The target is the Staphylococcus signal transduction protein TRAP.

Target sequence: MFITEVAFSTNKENEDRLYNKAKKNLAELNDNVKGLIDAEVWTKSKADEVEYVIVSKWQEKKDFQTWVARPEHVEEHKEMNKKIKSGESEPSPFKKVLKQYSVVEF

Starting nanobody, numbered sequentially along its chain: QVQLVESGGGLVRPGGSLRLSCAASGSDGILVLMGWYRQAPGKQRELVARIYLGGTTDYADSVKGRFTISRDNAKNAVYLQMNSLKPEDTAVYYCNAFAYGNEYGDYWGQGTQVTVSS

Predicted starting complex, target first:
Amino acid sequence: MFITEVAFSTNKENEDRLYNKAKKNLAELNDNVKGLIDAEVWTKSKADEVEYVIVSKWQEKKDFQTWVARPEHVEEHKEMNKKIKSGESEPSPFKKVLKQYSVVEF
Amino acid sequence: QVQLVESGGGLVRPGGSLRLSCAASGSDGILVLMGWYRQAPGKQRELVARIYLGGTTDYADSVKGRFTISRDNAKNAVYLQMNSLKPEDTAVYYCNAFAYGNEYGDYWGQGTQVTVSS
């Protein structure tokens, strides 16, 4: 089994945008994704910052990799990155950290 | 930082073959797409072939049936087998990768020269 944590953080003024992003991402994961065992969203607040963590559990690392590497998803990210670099779009207000774990069996 | 190192370029006669290799190092991200672009003098850089982590491939029309892209996901390596080479394939070939996650974005190699000439 394989676990991913995708943590997004931003200032409190952007919390509604982050909440809606996490909701959309969770709905996409719950739409019959191959090899997905479970998904949920965690939240943590500090004085000036909010964090949402999308946690997903997979049968295999390969299932997660296939999900994030699907062509339409990759092309969307490449286009977004191009627009940000050209100045056509604003950078995301969210800091993103991806963590990946294998499940230990005792 | 993702670093891409190309090898396998050189001089070959028309109708010959070359195999390009590119290895990625220093990545904590996921290389969701790897590929090859080329640039001939006075021309724009153009896509030659690309391969997604899941195995889907795209080829430029000018190389279909002659070139084959493959990747070794365990090694983070991508390969281009170039058969039936033509003078118009002469260019600098660049390895490219797109990383998802912590090292997000496009990465490029320094390029390797391929020359097809009599």
């Amino acid at each position: 089994m394989f676990i991913t944590e995708v943590a997004f953080s931003t200032n409190k003024e952007n919390e509604d945008r982050l909440y809606n992003k996490a909701k959309k991402n969770l709905a996409e994961l719950n739409d019959n994704v191959k090899g997905l065992i479970d998904a949920e969203v965690w939240t943590k607040s500090k004085a000036d910052e909010v964090e949402y963590v999308i946690v997903s559990k997979w049968q295999e690392k390969k299932d997660f990799q296939t999900w994030v590497a699907r062509p339409e998803h990759v092309e969307e990210h490449k286009e977004m990155n191009k627009k940000i670099k050209s100045g056509e779009s604003e950078p995301s207000p969210f800091k993103k950290v991806l963590k990946q774990y294998s499940v230990v069996e005792f | 930082q993702v670093q891409l190192v190309e090898s396998g370029g050189g001089l070959v006669r028309p109708g010959g073959s070359l195999r390009l290799s590119c290895a990625a190092s220093g990545s904590d991200g996921i290389l969701v797409l790897m590929g090859w672009y080329r640039q001939a003098p006075g021309k724009q850089r153009e896509l030659v072939a690309r391969i997604y982590l899941g195995g889907t491939t795209d080829y430029a029309d000018s190389v279909k049936g002659r070139f084959t892209i493959s990747r070794d996901n365990a090694k983070n390596a991508v390969y281009l087998q170039m058969n039936s080479l033509k003078p118009e394939d002469t260019a600098v070939y660049y390895c490219n990768a797109f990383a998802y996650g912590n090292e997000y974005g496009d990465y490029w190699g320094q390029g390797t020269q391929v020359t097809v000439s009599s």

Every structure and outcome here comes from computation, and none has been confirmed by experiment.

## Trial 1: R50P

The binder's R50, in CDR2, forms a salt bridge with the target's E75. Is R50P predicted to improve or spoil binding?

Result: It tends to spoil it. Proline makes no lasting target contact, so the lost charge pair is the likely cost. The starting design remains the incumbent, the best so far and the base for the next swap.

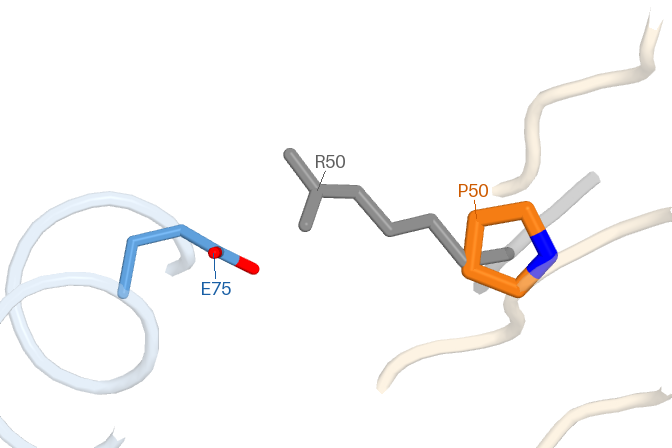
R50P beside the target's E75, with the old side chain gray, the new one orange and target residues blue. Here and below, any dashes link polar atoms that lie close in one sampled model; the text counts only contacts that most of the models share.

## Trial 2: D28S

The binder's D28, in CDR1, has no steady contact with the target. After D28S, is the binder expected to bind more or less avidly?

Result: Apparently neither, and the incumbent stays. Serine also makes no contact, although the binder's Y100 now rests against the target's K96.

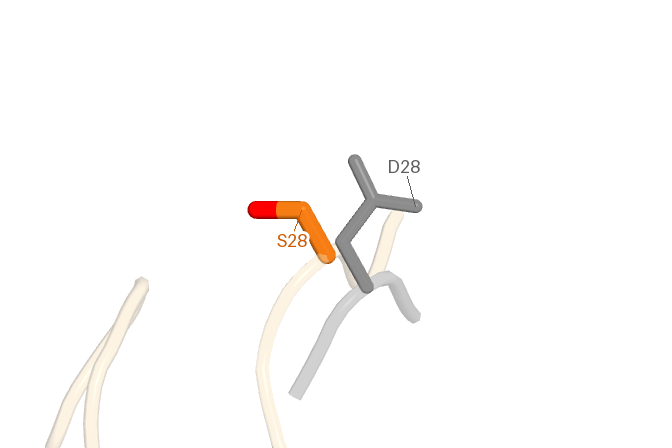
D28S, with no target residue near enough to draw.

## Trial 3: D28N

This swap turns the same non-contacting aspartate into an amide. What is the impact of D28N on predicted binding strength?

Result: It is essentially unaffected, and the incumbent stays. Asparagine is also out of reach, suggesting that charge here matters little.

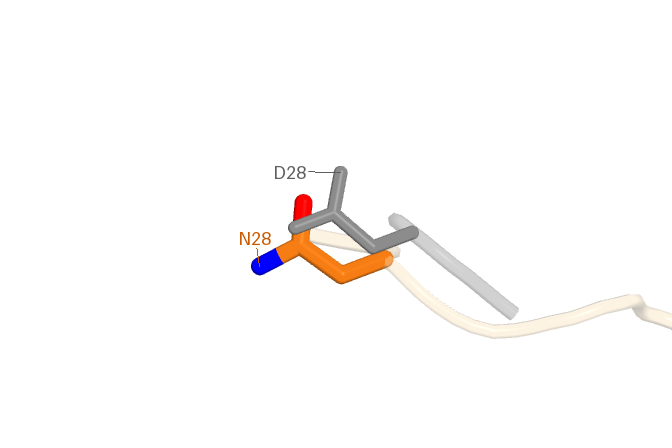
D28N, with no target residue close by.

## Trial 4: L53W

The binder's L53, in CDR2, lies against the target's Q65 and A69. Is predicted binding diminished in the L53W variant?

Result: No, it is about the same, and the incumbent stays. Tryptophan additionally reaches the target's K62 and T66, but the binder's I30 trades F64 for Q65 and its V32 loses V68. The gains and losses may cancel.

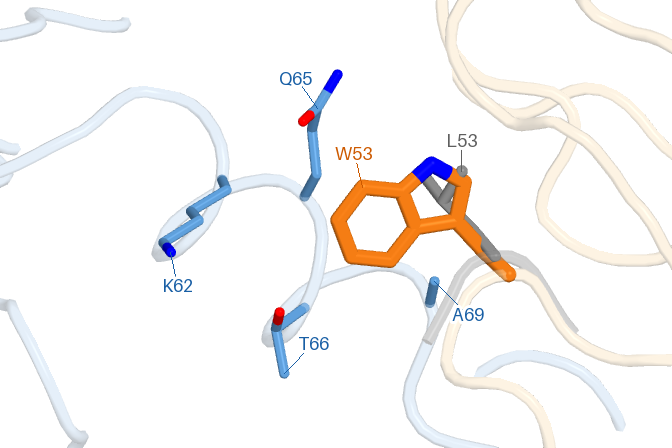
L53W with the target's K62, Q65, T66 and A69.

## Trial 5: Y52S

The binder's Y52, in CDR2, covers the target's P71 and V74 and hydrogen-bonds to E75. After Y52S, how well is the binder expected to bind?

Result: Probably far less well, so the swap is dropped. Serine keeps none of these contacts, presumably being too short to cover the nonpolar patch or reach E75.

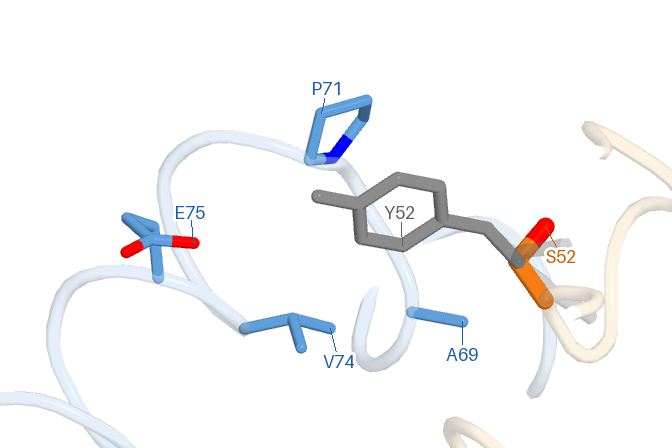
Y52S with the target's A69, P71, V74 and E75.

## Trial 6: L53S

A small polar residue replaces the binder's leucine beside the target's Q65 and A69. Does L53S tend to improve or spoil modelled binding?

Result: It spoils it badly and is discarded. The variant cannot be placed reliably on the target, so its contacts are unknown. Since tryptophan is tolerated, this position may need hydrophobic bulk.

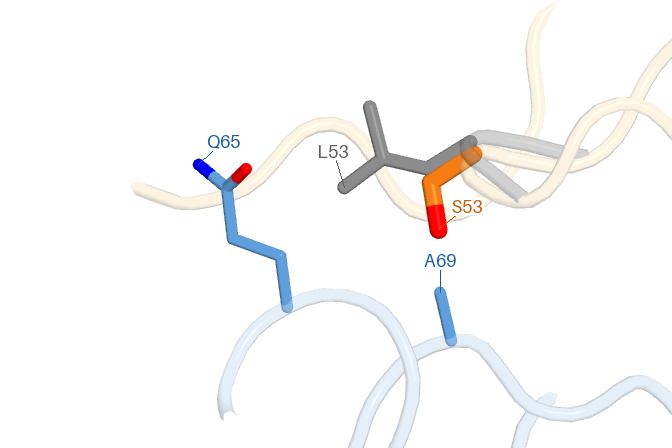
L53S overlaid on the incumbent's pose, with the target's Q65 and A69.

## Trial 7: D106K

The binder's D106, in CDR3, forms a salt bridge with the target's K78. After D106K, is predicted binding more or less avid?

Result: Far less avid, and the incumbent stays. No trustworthy pose emerges, plausibly because an attraction to K78 becomes a repulsion.

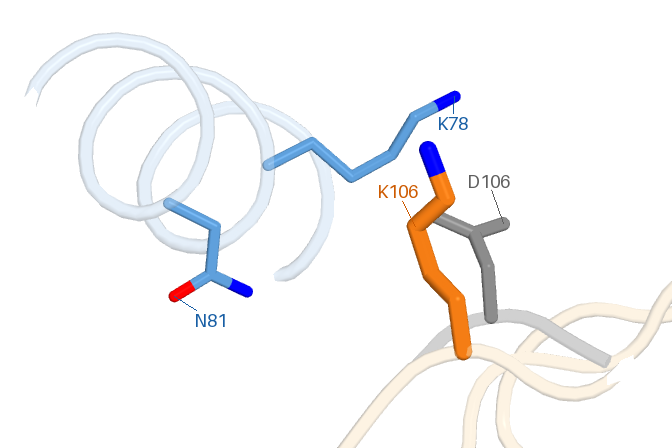
D106K with the target's K78 and N81.

## Trial 8: Y52F

This swap removes the hydroxyl from the binder's Y52, which touches the target's P71, V74 and E75. What is the impact of Y52F on computed binding strength?

Result: It decreases, and the swap is set aside. The ring still covers P71 and V74, but the hydrogen bond to E75 is gone. With serine faring far worse, both ring and hydroxyl appear to contribute.

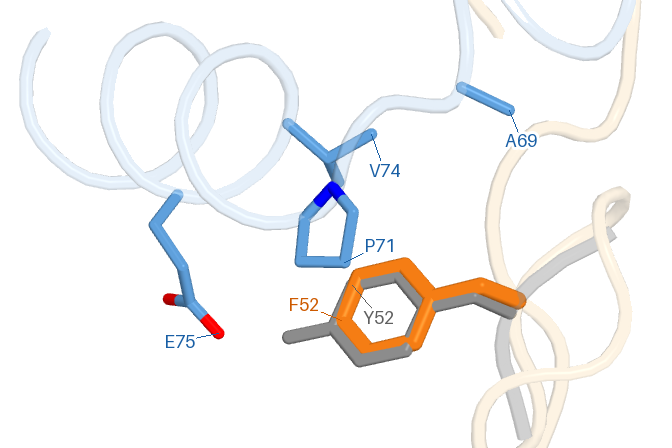
Y52F with the target's A69, P71, V74 and E75.

## Trial 9: L33E and F98W

The binder's L33, in CDR1, touches the target's V74 and K78, while its F98, in CDR3, meets H77, K78 and N81. Is predicted binding diminished with L33E and F98W?

Result: Yes, and neither is kept. E33 pairs with K78 but leaves V74 and sits near the like-charged E75. W98 loses N81, and the binder's Y100 and Y104 each lose a contact with H77. Either swap could be responsible.

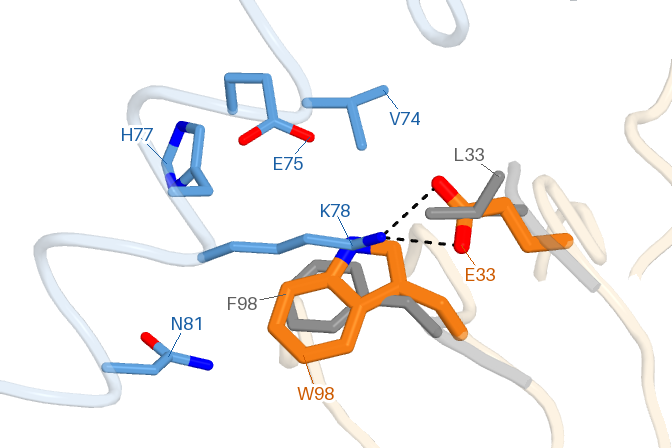
L33E and F98W with the target's V74, E75, H77, K78 and N81.

## Trial 10: L53K and D106L

The binder's L53 touches the target's Q65 and A69, and its D106 pairs with K78. After L53K and D106L, how well is it expected to bind?

Result: Probably far less well, and both are dropped. There is no dependable pose to inspect. Adding charge at a packing position and removing a salt bridge could each hurt.

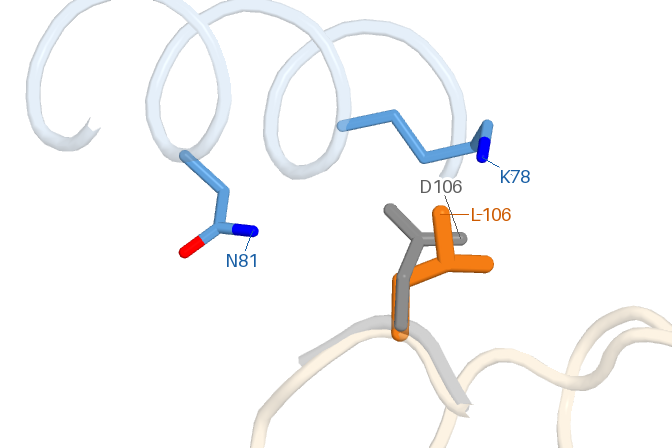
D106L overlaid on the incumbent's pose, with the target's K78 and N81.

## Trial 11: V32L and Y52F

The binder's V32, in CDR1, nestles against the target's V68, A69 and V74, and its Y52 contacts P71, V74 and E75. Are V32L and Y52F predicted to improve or spoil binding?

Result: They spoil it badly, and the incumbent stays. Both positions keep their packing partners, but the E75 hydrogen bond goes and the binder's N102 stops packing against the target's L98. The drop exceeds that of Y52F alone, so leucine may be too large here, though the contacts do not show why.

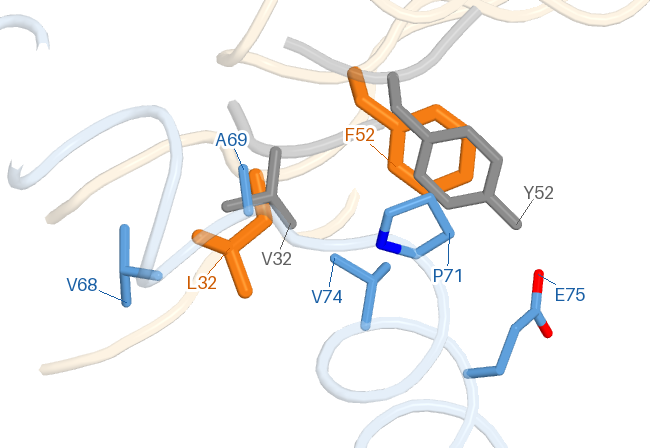
V32L and Y52F with the target's V68, A69, P71, V74 and E75.

## Trial 12: N102D

The binder's N102, in CDR3, leans on the target's strand residue L98 and hydrogen-bonds to its backbone. After N102D, is the binder expected to bind more or less avidly?

Result: More avidly, it seems, and this variant becomes the incumbent. Aspartate keeps the backbone bond and now lies against V97. The binder's Y100 shifts from the target's H73 and H77 toward F64. A carboxylate may accept the hydrogen bond better, or suit the nearby K96, although no salt bridge appears.

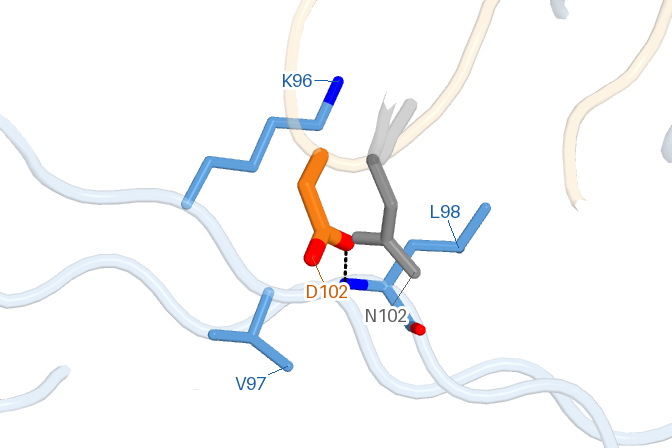
N102D with the target's K96, V97 and L98.

## Trial 13: T56I

The binder's T56, in CDR2, touches the target's P71. What is the impact of T56I on predicted binding strength?

Result: It is about the same, so the N102D incumbent stays. Isoleucine makes the same contact, and its extra hydrophobicity apparently adds little.

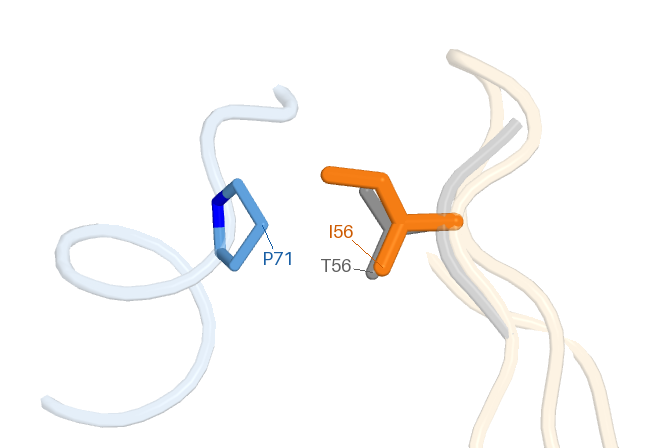
T56I with the target's P71.

## Trial 14: I30T and V32I

The binder's I30, in CDR1, now touches the target's F64 and Q65, and its V32 meets V68, A69 and V74. Is modelled binding diminished with I30T and V32I?

Result: Yes, and both are discarded. T30 loses F64 and I32 loses V68. Either nonpolar loss might outweigh the gains elsewhere, which include the binder's D106 recovering a K78 salt bridge absent from the incumbent.

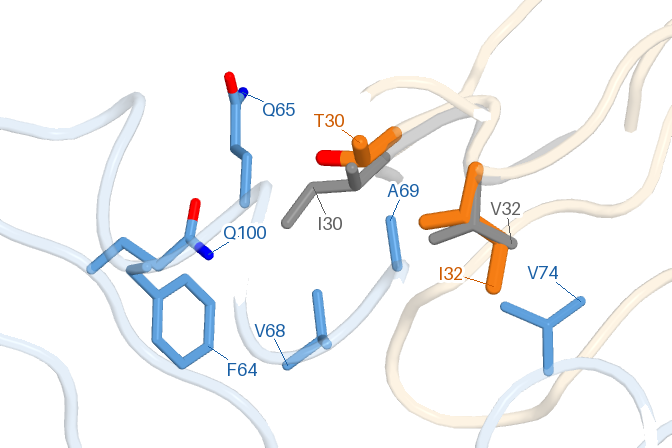
I30T and V32I with the target's F64, Q65, V68, A69, V74 and Q100.

## Trial 15: I30S and F98Y

The binder's I30 rests on the target's F64 and Q65, and its F98 on V74, H77 and K78. After I30S and F98Y, how well is it expected to bind?

Result: Probably far less well, and the incumbent stays. S30 loses touch with the target. Y98 keeps K78 and hydrogen-bonds to N81 but leaves V74 and H77, while the binder's G101 loses its backbone bond to K96. Lost packing at either site could explain this.

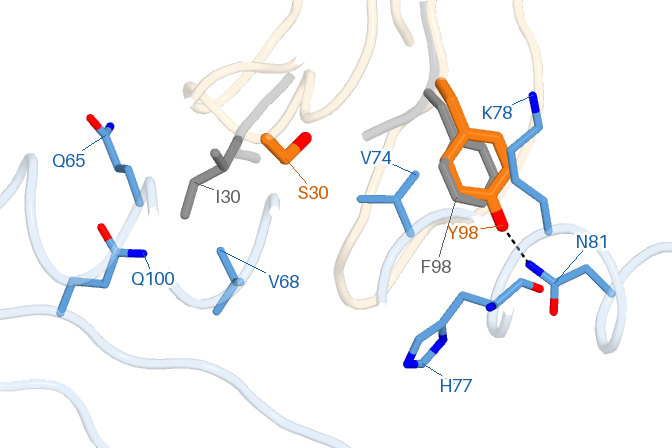
I30S and F98Y with the target's Q65, V68, V74, H77, K78, N81 and Q100.

## Trial 16: Y52F and Y104D

The binder's Y52 contacts the target's P71, V74 and E75. Its Y104, in CDR3, now hydrogen-bonds to H73 and lies against H77. Are Y52F and Y104D predicted to improve or spoil binding?

Result: They tend to improve it, and both join N102D in the new incumbent. F52 again gives up E75. D104 touches and hydrogen-bonds to H77, and the binder's Y100 returns to H73 and H77. Because Y52F hurt on its own earlier, Y104D is the likelier source of the gain, though it is never tested alone.

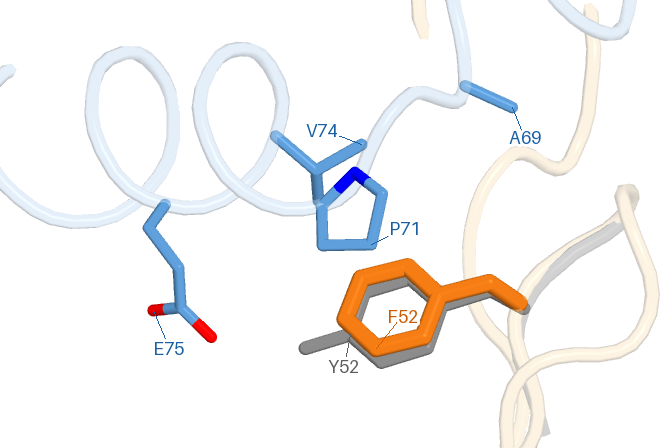
Y52F with the target's A69, P71, V74 and E75.

## Trial 17: F98H

In this incumbent, the binder's F98 lies along the target's H77, K78 and N81. After F98H, is predicted binding more or less avid?

Result: Far less avid, so phenylalanine stays. Histidine retains only K78, and the binder's T56 slips off P71. The smaller, more polar ring probably covers this helix face poorly.

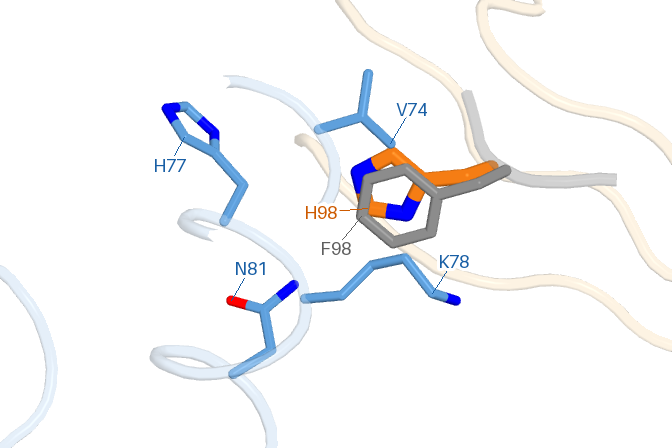
F98H with the target's V74, H77, K78 and N81.

## Trial 18: L33I and F98Y

The binder's L33 touches the target's V74 and K78, and its F98 touches H77, K78 and N81. What is the impact of L33I and F98Y on computed binding strength?

Result: It decreases sharply, and neither is kept. I33 loses K78, Y98 trades H77 and N81 for V74, and the binder's Y100 leaves H73 and H77. A new salt bridge from its D104 to K96 does not appear to compensate. F98Y features in both this drop and an earlier one, but is never isolated.

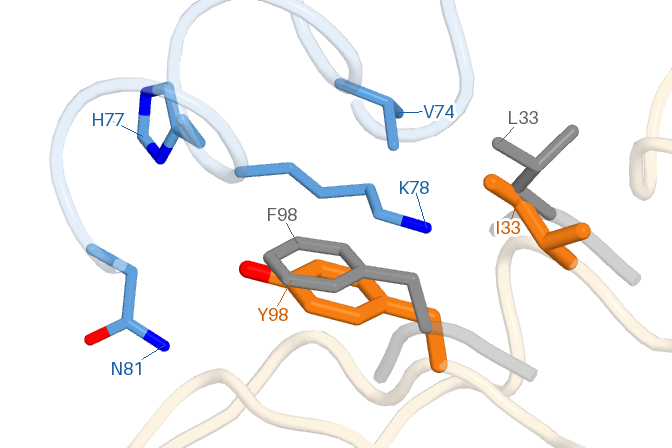
L33I and F98Y with the target's V74, H77, K78 and N81.

## Trial 19: D104Q

The binder's D104 touches and hydrogen-bonds to the target's H77. Is predicted binding diminished in the D104Q variant?

Result: Yes, greatly, and the incumbent stays. Glutamine keeps the H77 contacts and adds a backbone hydrogen bond with N81, but the binder's Y100 loses H77 and its G101 loses K96. A short, negative side chain may suit this spot near histidine and lysine better than a longer, neutral one.

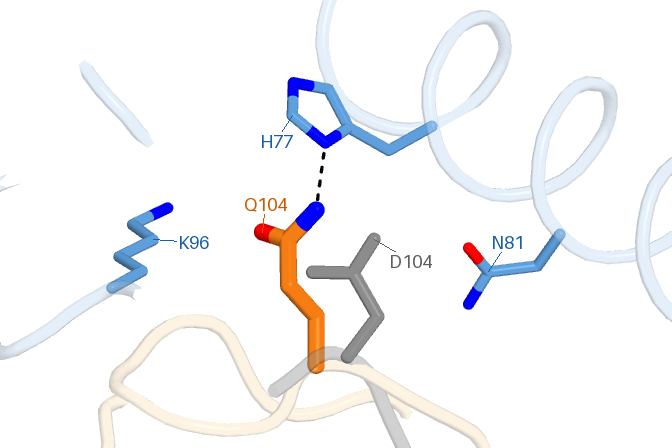
D104Q with the target's H77, N81 and K96.

## What the predictions favor

The best design carries Y52F, N102D and Y104D, and is predicted to bind far better than the start, with a confidently modelled interface.

Final sequence: QVQLVESGGGLVRPGGSLRLSCAASGSDGILVLMGWYRQAPGKQRELVARIFLGGTTDYADSVKGRFTISRDNAKNAVYLQMNSLKPEDTAVYYCNAFAYGDEDGDYWGQGTQVTVSS

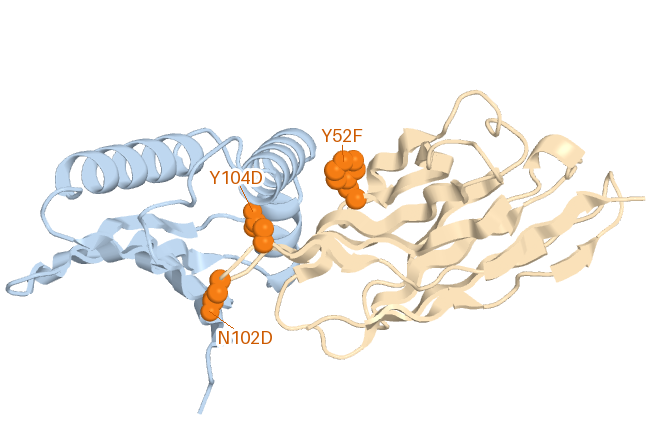
The final complex, with the target pale blue, the binder pale orange and the changed side chains as orange spheres.

The predictions favor nonpolar cover across the target's helical surface from F64 to N81. On the binder, that means keeping I30, V32 and L33, a ring at 52 over P71 and V74, a bulky hydrophobic residue at 53, and phenylalanine at 98 along H77, K78 and N81. The binder's Y100 spans that surface and the strand bearing K96, although no swap tests it.

Polar contacts complete the interface. The models favor the binder's R50 opposite E75, and aspartates at 102, by the target's L98 backbone, and at 104, by H77. D106 is best retained, even though its salt bridge to K78 comes and goes.

Binder positions 28 and 56 tolerate the swaps tried. The changes to avoid are serine at 52 or 53, proline at 50, histidine at 98, glutamine at 104 and a positive charge at 106.